The target was quinolinate synthase A (nadA) from Deinococcus, or possibly one domain of it: MAQTTQRPSRFIPGEVRAVQGDQTQTVPCVRLADLPGAALHRMLDHAGWALTHERSGLAIRALLPTERVGRRLMRRLAGHNFDREQAEIIRDEQLTADVLGHASQLTGEQLYAHNPDGTWTLTF

The starting design was an 83-residue helical minibinder: MKTKKEKDLEKIRKKFKNELKGEQNYSHALKLLKLVVKKYKLDEKYLKEIKELREKYAEKGSLAVKDEIKKLIEKVIEEIKKQ

The two are predicted to dock like this:
């Protein structure tokens, strides 16, 4: 019997150093092998979850409402490489657009449409 | 009574406010600015300003550009109102 399994990368528990405001703390996180250099964790001083750039400890996207939304965001971003300097990430326009667009859709904001060519546009 | 443009501008302004809450979201604010400038077909000078601010942000961090980004957002919104 053929098994039609998709083998998505597993979420891997760990710890990450997170910087938020003037606080730095090592906190529990999950990582995704297909998304190197990023870790999802509960926020230090706010309700919600953050996807954090591991090298800098600074959030890529904060204020995610649930871990489930955060894990879904990580899967949508899978294939991007966050294991780079922060400046390289800031200059990566497709990665920036994907973070913005996918996070907006997953949180119900409905401001952006994802085009077949990979670009994003305003829906209004 | 508000026009469609005024309603859209309120939505845009709210989104910018949300994107500026965290230090790490300034790349997202610059991306939104680029989309807004293109949607309303504003002067190409704004795209140049956005590109320059992205480079400054990448090199010097968010605190170096925070006030400049906020000022550019207000300038862009005012240009749209004039149309």
């Amino acid at each position: 019997m053929a098994q039609t399994t998709q083998r998505p990368s597993r979420f891997i528990p760990g710890e990450v150093r997170a910087v938020q405001g003037d606080q730095t703390q090592t906190v529990p996180c999950v990582r995704l092998a297909d998304l190197p250099g990023a870790a999802l964790h509960r926020m230090l001083d706010h309700a919600g979850w953050a996807l954090t750039h591991e090298r800098s400890g600074l959030a890529i996207r904060a204020l995610l409402p649930t871990e489930r939304v955060g894990r879904r965001l990580m899967r949508r971003l899978a294939g991007h490489n966050f294991d780079r300097e922060q400046a390289e990430i800031i200059r990566d326009e497709q990665l920036t657009a994907d973070v913005l667009g996918h996070a907006s859709q997953l949180t119900g904001e409905q401001l952006y449409a994802h085009n077949p060519d990979g670009t994003w546009t305003l829906t209004f | 009574m508000k026009t469609k443009k005024e309603k859209d501008l309120e939505k845009i302004r709210k989104k910018f406010k949300n994107e500026l809450k965290g230090e790490q979201n300034y790349s997202h604010a610059l991306k939104l600015l680029k989309l807004v400038v293109k949607k309303y077909k504003l002067d190409e000078k704004y795209l140049k300003e956005i590109k320059e601010l992205r480079e400054k942000y990448a090199e010097k961090g968010s605190l170096a550009v925070k006030d400049e980004i906020k000022k550019l957002i207000e300038k862009v919104i005012e240009e749209i109102k004039k149309q």

The site combined helix, strand and loop surfaces. The binder's first helix lay against target R61, E109, L111, Y112 and the terminal F124. Its second helix covered a largely hydrophobic stretch formed by target T96, A97, L100, Y112 and L122, while its third met a target helix at A87, I90, R91 and E93.

All structures and outcomes here were computed, and no binding was measured. Each step made replacements in the best design so far, called the reference.

## Step 1: Q24L and L32F

Put simply, Q24L with L32F was predicted to make the binder stick more tightly. Both sat in its second helix. Q24 had no steady partner, whereas leucine rested against target L58 and A59. F32 kept the old contact with target Y112 and also reached L122. The added hydrophobic contact plausibly outweighed a lost hydrogen bond from binder H28 to target R61, though neither replacement could take sole credit. Both entered the reference.

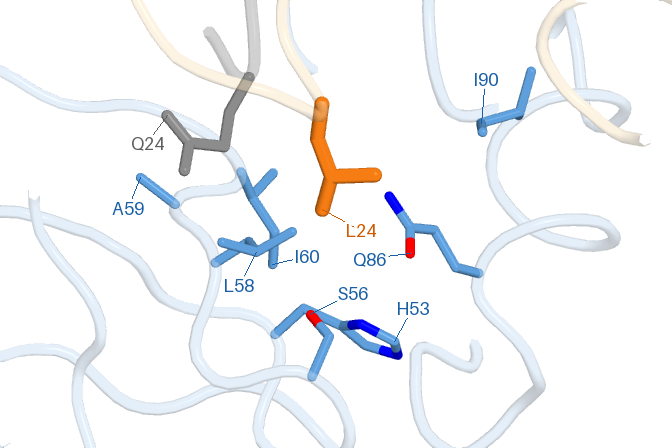
Q24L, with the old side chain in gray, the new one in orange, and target residues including L58, A59 and I60 in blue. The close-ups each come from a single predicted structure, whose polar contacts are dashed; the description keeps to bonds found in a majority of the models.

## Step 2: L24S and H28S

The L24S and H28S variant lost predicted affinity. Binder L24 had touched target L58 and A59, and binder H28 had nestled among target R61, V99 and L100. The small serines only grazed the surface, the binder shifted, and its E19 lost a salt bridge to target R61. The reference was retained.

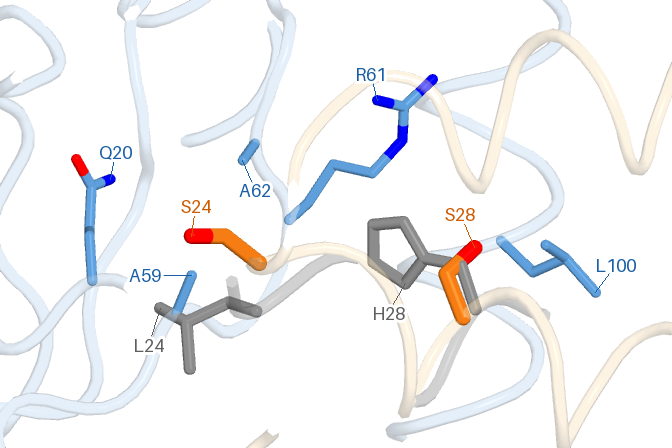
L24S and H28S near target A59, R61, A62 and L100, with the old binder overlaid on the new pose.

## Step 3: G22D and H28S

G22D with H28S made modelled binding weaker. In the binder's loop between its first two helices, D22 brushed target A62, where glycine had made no steady contact. S28 still met target L100 but gave up R61 and V99. Since H28S was common to this step and the previous one, shrinking that side chain was the likelier problem. The pair was set aside.

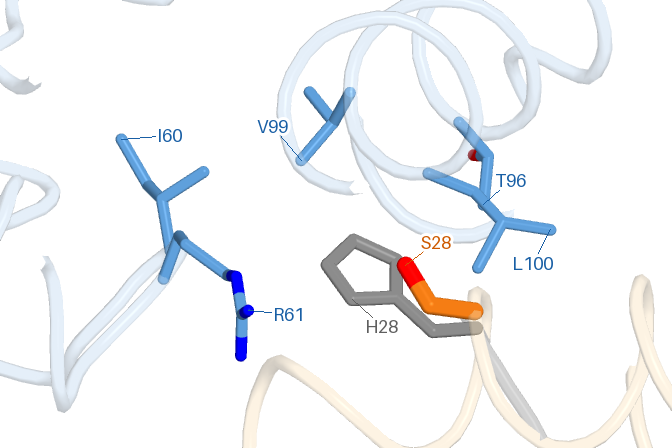
H28S beside target R61, T96, V99 and L100.

## Step 4: K11M and K34R

K11M with K34R was predicted to loosen the binder's hold. In the first helix, K11 had skimmed target F124, and methionine made similarly faint contacts that extended to L111 and T123. In the second, R34 failed to keep lysine's salt bridge to target E93. The binder also moved, breaking the bridges from its K15 and E19 to target E109 and R61. Those losses may explain the result, and the reference stood.

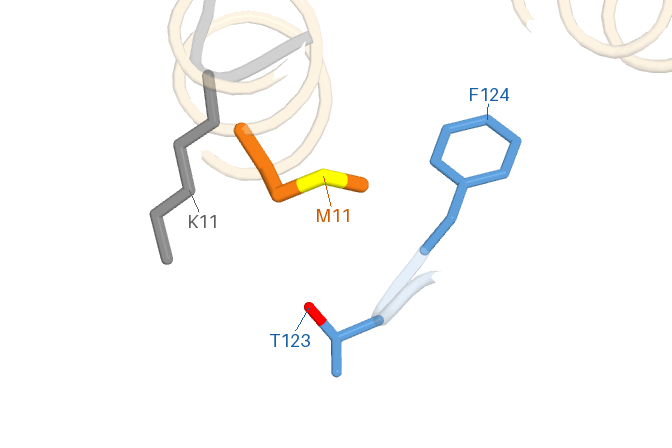
K11M next to target T123 and F124.

## Step 5: S27G and H28F

The S27G and H28F variant lost a great deal of predicted affinity. Binder S27 had leaned on target T96, while glycine only brushed I90. F28 met target I60, T96 and V99, leaving histidine's partners R61 and L100. Phenylalanine lacks histidine's hydrogen-bonding groups, and glycine tends to destabilize helices, so either could have hurt. Neither was kept.

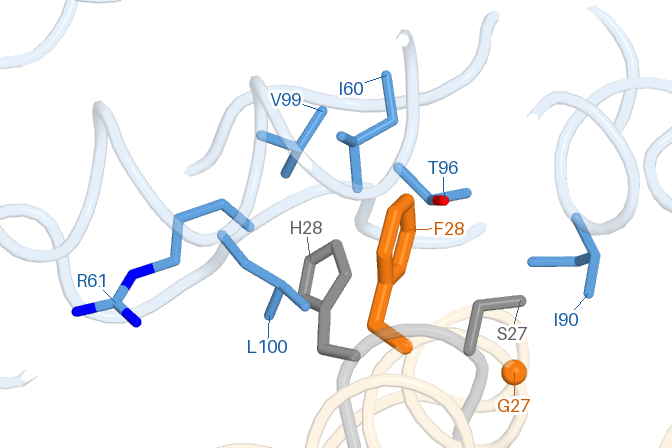
S27G and H28F among target I60, R61, I90, T96, V99 and L100.

## Step 6: K15G and R54K

K15G with R54K made computed binding weaker. In the binder's first helix, K15 had paired with target E109 and lain along L111 and Y112, nearly all of which glycine surrendered. In the third helix, K54 preserved the salt bridge to target E93 but lost arginine's hydrogen bond to the I90 backbone. Both losses were plausible causes, and the reference stayed.

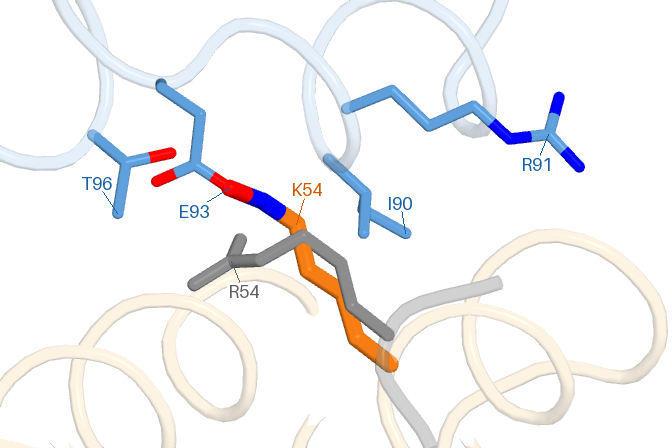
R54K facing target I90, R91, E93 and T96.

## Step 7: G22D and K31M

Put simply, G22D with K31M tightened the binder's predicted grip. Binder residue 22 had no steady contact before or after. In the second helix, K31 had touched target A97 and L100, and methionine added E93 and T96. Binder S27 and H28 also gained hydrogen bonds to target T96 and R61, respectively. A flexible, uncharged side chain seemed to suit this partly hydrophobic helix face, although K31M was not tested alone. Both replacements were carried forward.

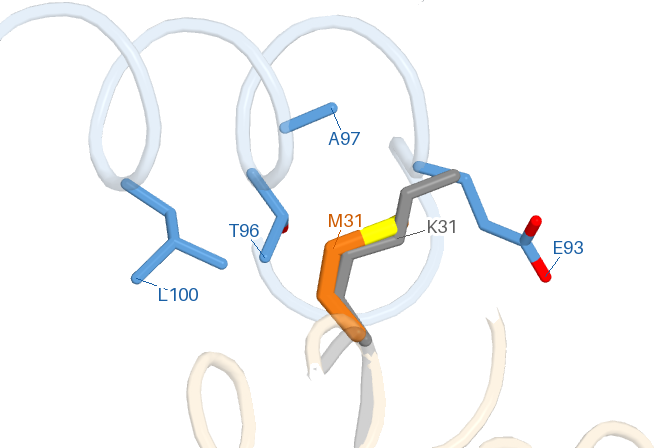
K31M against target E93, T96, A97 and L100.

## Step 8: K15L and Y57W

The K15L and Y57W variant suffered a large drop in predicted affinity. L15 touched target L111 and F124 but lost lysine's contact with Y112 and its salt bridge to E109. In the third helix, W57 rested on target I90 as tyrosine had. The contacts pointed toward the missing lysine, as in step 6, without ruling out tryptophan's bulk. The reference was unchanged.

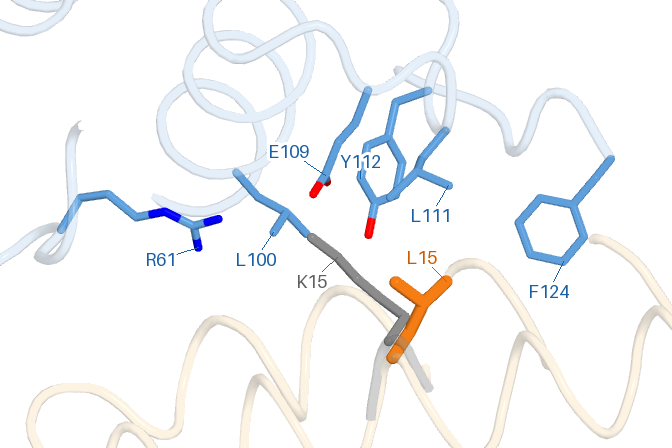
K15L near target R61, E109, L111, Y112 and F124.

## Step 9: V36F

V36F made modelled binding much weaker. This second-helix valine had scarcely reached target L122, while phenylalanine pressed against both L122 and F124. Elsewhere, however, binder K15 left target Y112, and binder E19 lost its salt bridge to target R61. The larger ring may have gained local contact by disturbing the neighbouring helix. It was not kept.

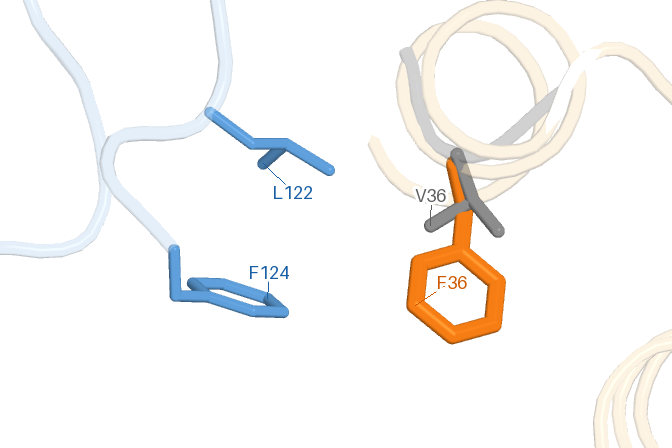
V36F beside target L122 and F124.

## Step 10: N25V and E59D

With N25V and E59D, the binder was expected to stick less tightly. Near the start of the second helix, valine lost asparagine's light touch on target I60. In the third, the shorter D59 maintained the salt bridge to target R91. The cost may have been indirect, since binder H28 lost its hydrogen bond to target R61 and its contact with L100. The reference stood.

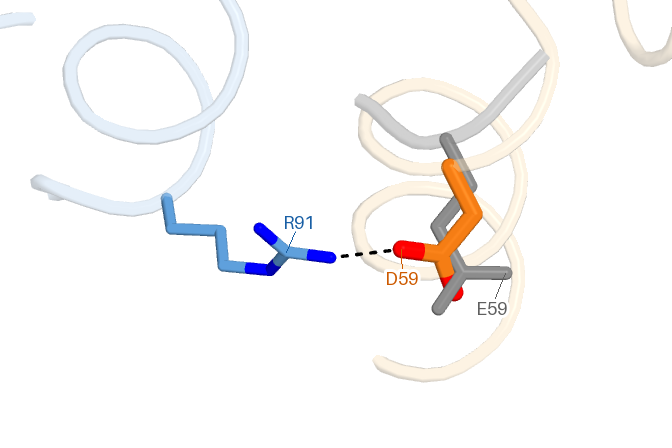
E59D opposite target R91.

## Step 11: D8Y and E55Y

The D8Y and E55Y variant roughly kept its predicted affinity. In the first helix, Y8 lay against target F124 as aspartate had. In the third, Y55 traded a salt bridge with target R91 for packing against the same residue. Other contacts around target F124 were reshuffled with no evident net benefit, and neither replacement was adopted.

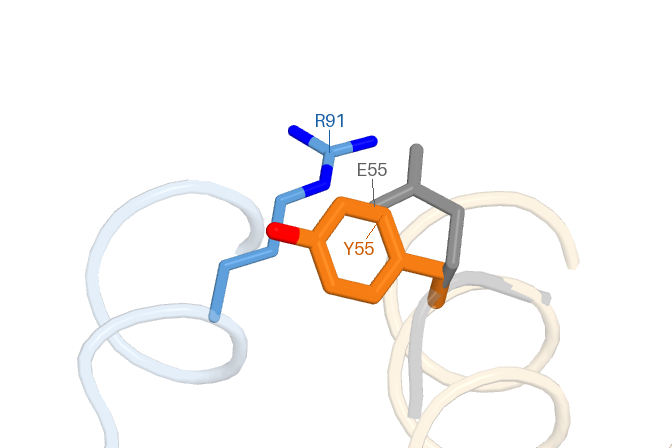
E55Y alongside target R91.

## Step 12: L24S

L24S made predicted binding stronger. In this reference, L24 no longer had a steady partner. Serine settled against target A59, binder D22 reached target A62 and L63, and binder N25 met target R61. The smaller residue may have let the loop and the start of the helix sit closer. L24S joined the reference. Its different fate in step 2 could reflect the accompanying H28S or the earlier background.

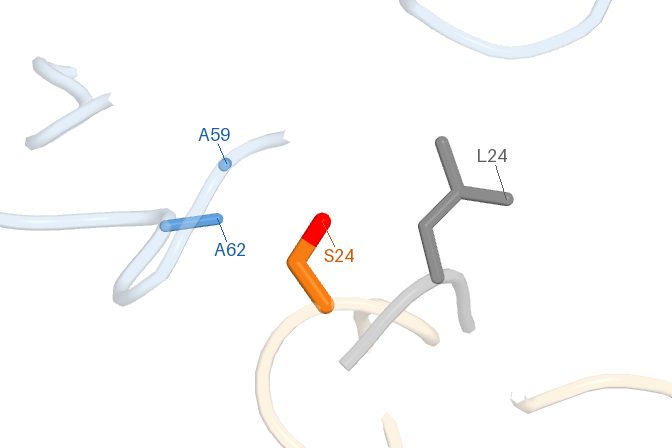
L24S near target A59 and A62, with the old binder overlaid on the new pose.

## Step 13: Y40F and Y57H

Put simply, Y40F with Y57H left the binder's predicted hold about as before. Binder Y40 had only grazed target F124, so phenylalanine gave up little by making no steady contact. H57 covered target I90 as tyrosine had, suggesting that a smaller ring could serve there. The reference was retained.

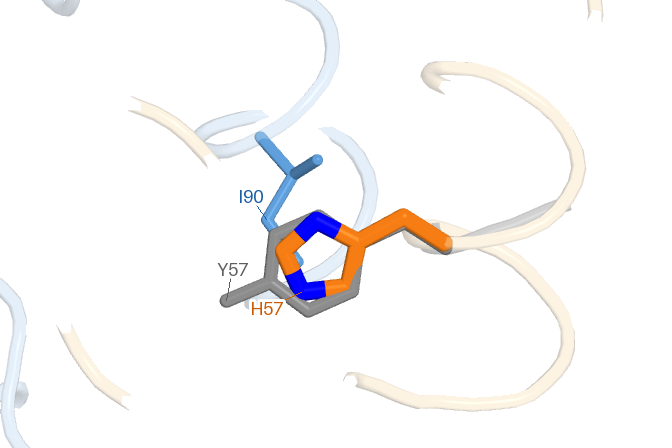
Y57H against target I90.

## Step 14: K34R

The K34R variant kept about the same computed affinity. Lysine's salt bridge to target E93 became a glancing contact, so that bridge appeared dispensable here. This hinted that K34R alone had not caused the decline in step 4, though the background had since changed. Lysine stayed in the reference.

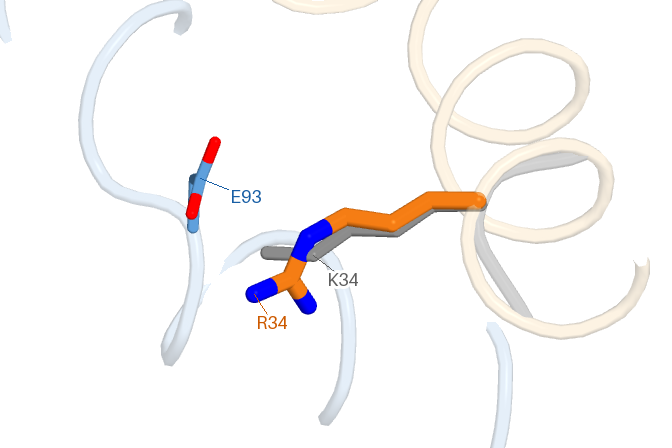
K34R next to target E93.

## Step 15: L35Y

L35Y made essentially no difference to modelled binding. From the second helix, both side chains lay against target Y112 and L122. The patch apparently had room for an aromatic ring but offered it no new partner, and leucine was kept.

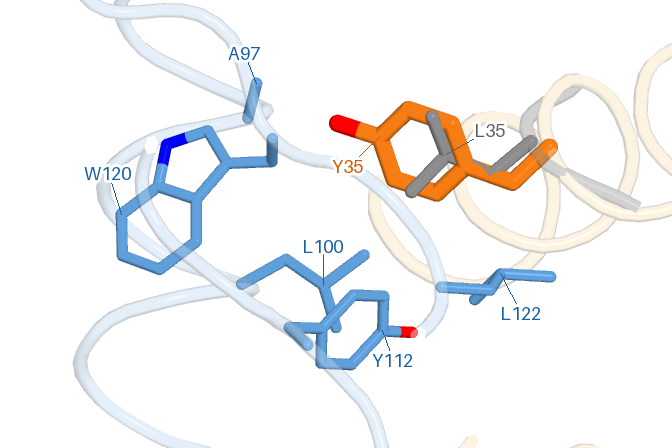
L35Y among target L100, Y112, W120 and L122.

## Step 16: N25D and E55H

N25D with E55H was predicted to make the binder stick less tightly. N25 had touched target R61 and A62 and hydrogen-bonded to the A62 backbone. Aspartate, whose charged side chain cannot donate such a bond, lost these contacts, and binder D22 and S24 also came away from the target. H55 touched target R91 without glutamate's salt bridge. Because losing that bridge had been tolerated in step 11, N25D was the likelier cause. Neither was adopted.

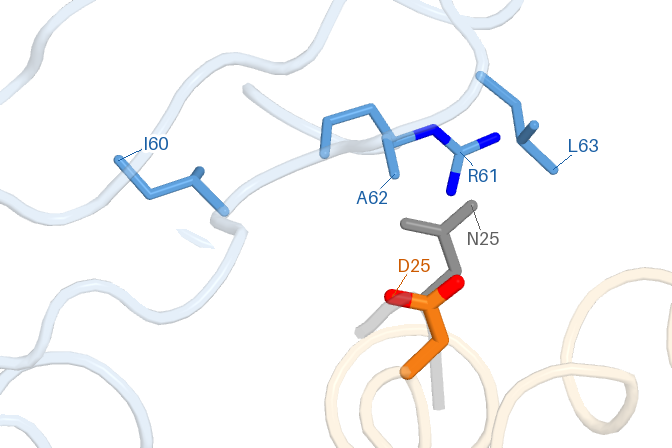
N25D beside target I60, R61, A62 and L63.

## What the predictions favored

The best design came from step 12. It carried G22D, Q24S, K31M and L32F, and was predicted to bind far better than the start, with a confidently modelled interface.

Its sequence was: MKTKKEKDLEKIRKKFKNELKDESNYSHALMFLKLVVKKYKLDEKYLKEIKELREKYAEKGSLAVKDEIKKLIEKVIEEIKKQ

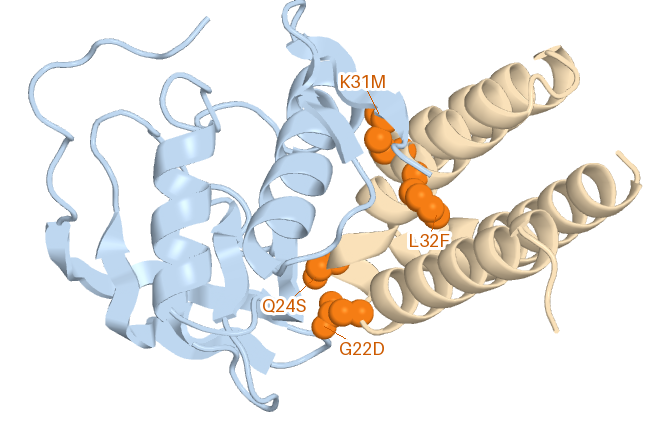
The final complex, with the target in pale blue, the binder in pale orange, and side chains that differ from the start as orange spheres.

The predictions favored a hydrophobic centre on the binder's second helix, with M31 against target T96, A97 and L100, and F32 plus leucine or tyrosine at 35 against target Y112 and L122. Beside it they favored polar residues: a small S24 at target A59, N25 bonded to the target A62 backbone, and H28 spanning target R61, V99 and L100.

Complementary charges flanked this centre, with binder K15, E19, R54 and E59 facing target E109, R61, E93 and R91, respectively. Tyrosine or histidine at binder position 57 covered target I90, while the salt bridges from binder positions 34 and 55 appeared optional.

The clearest thing to avoid was a bulky ring at binder position 36. Designs that replaced binder K15, N25 or H28 also consistently fared worse in the predictions, although each of those replacements was tested alongside another.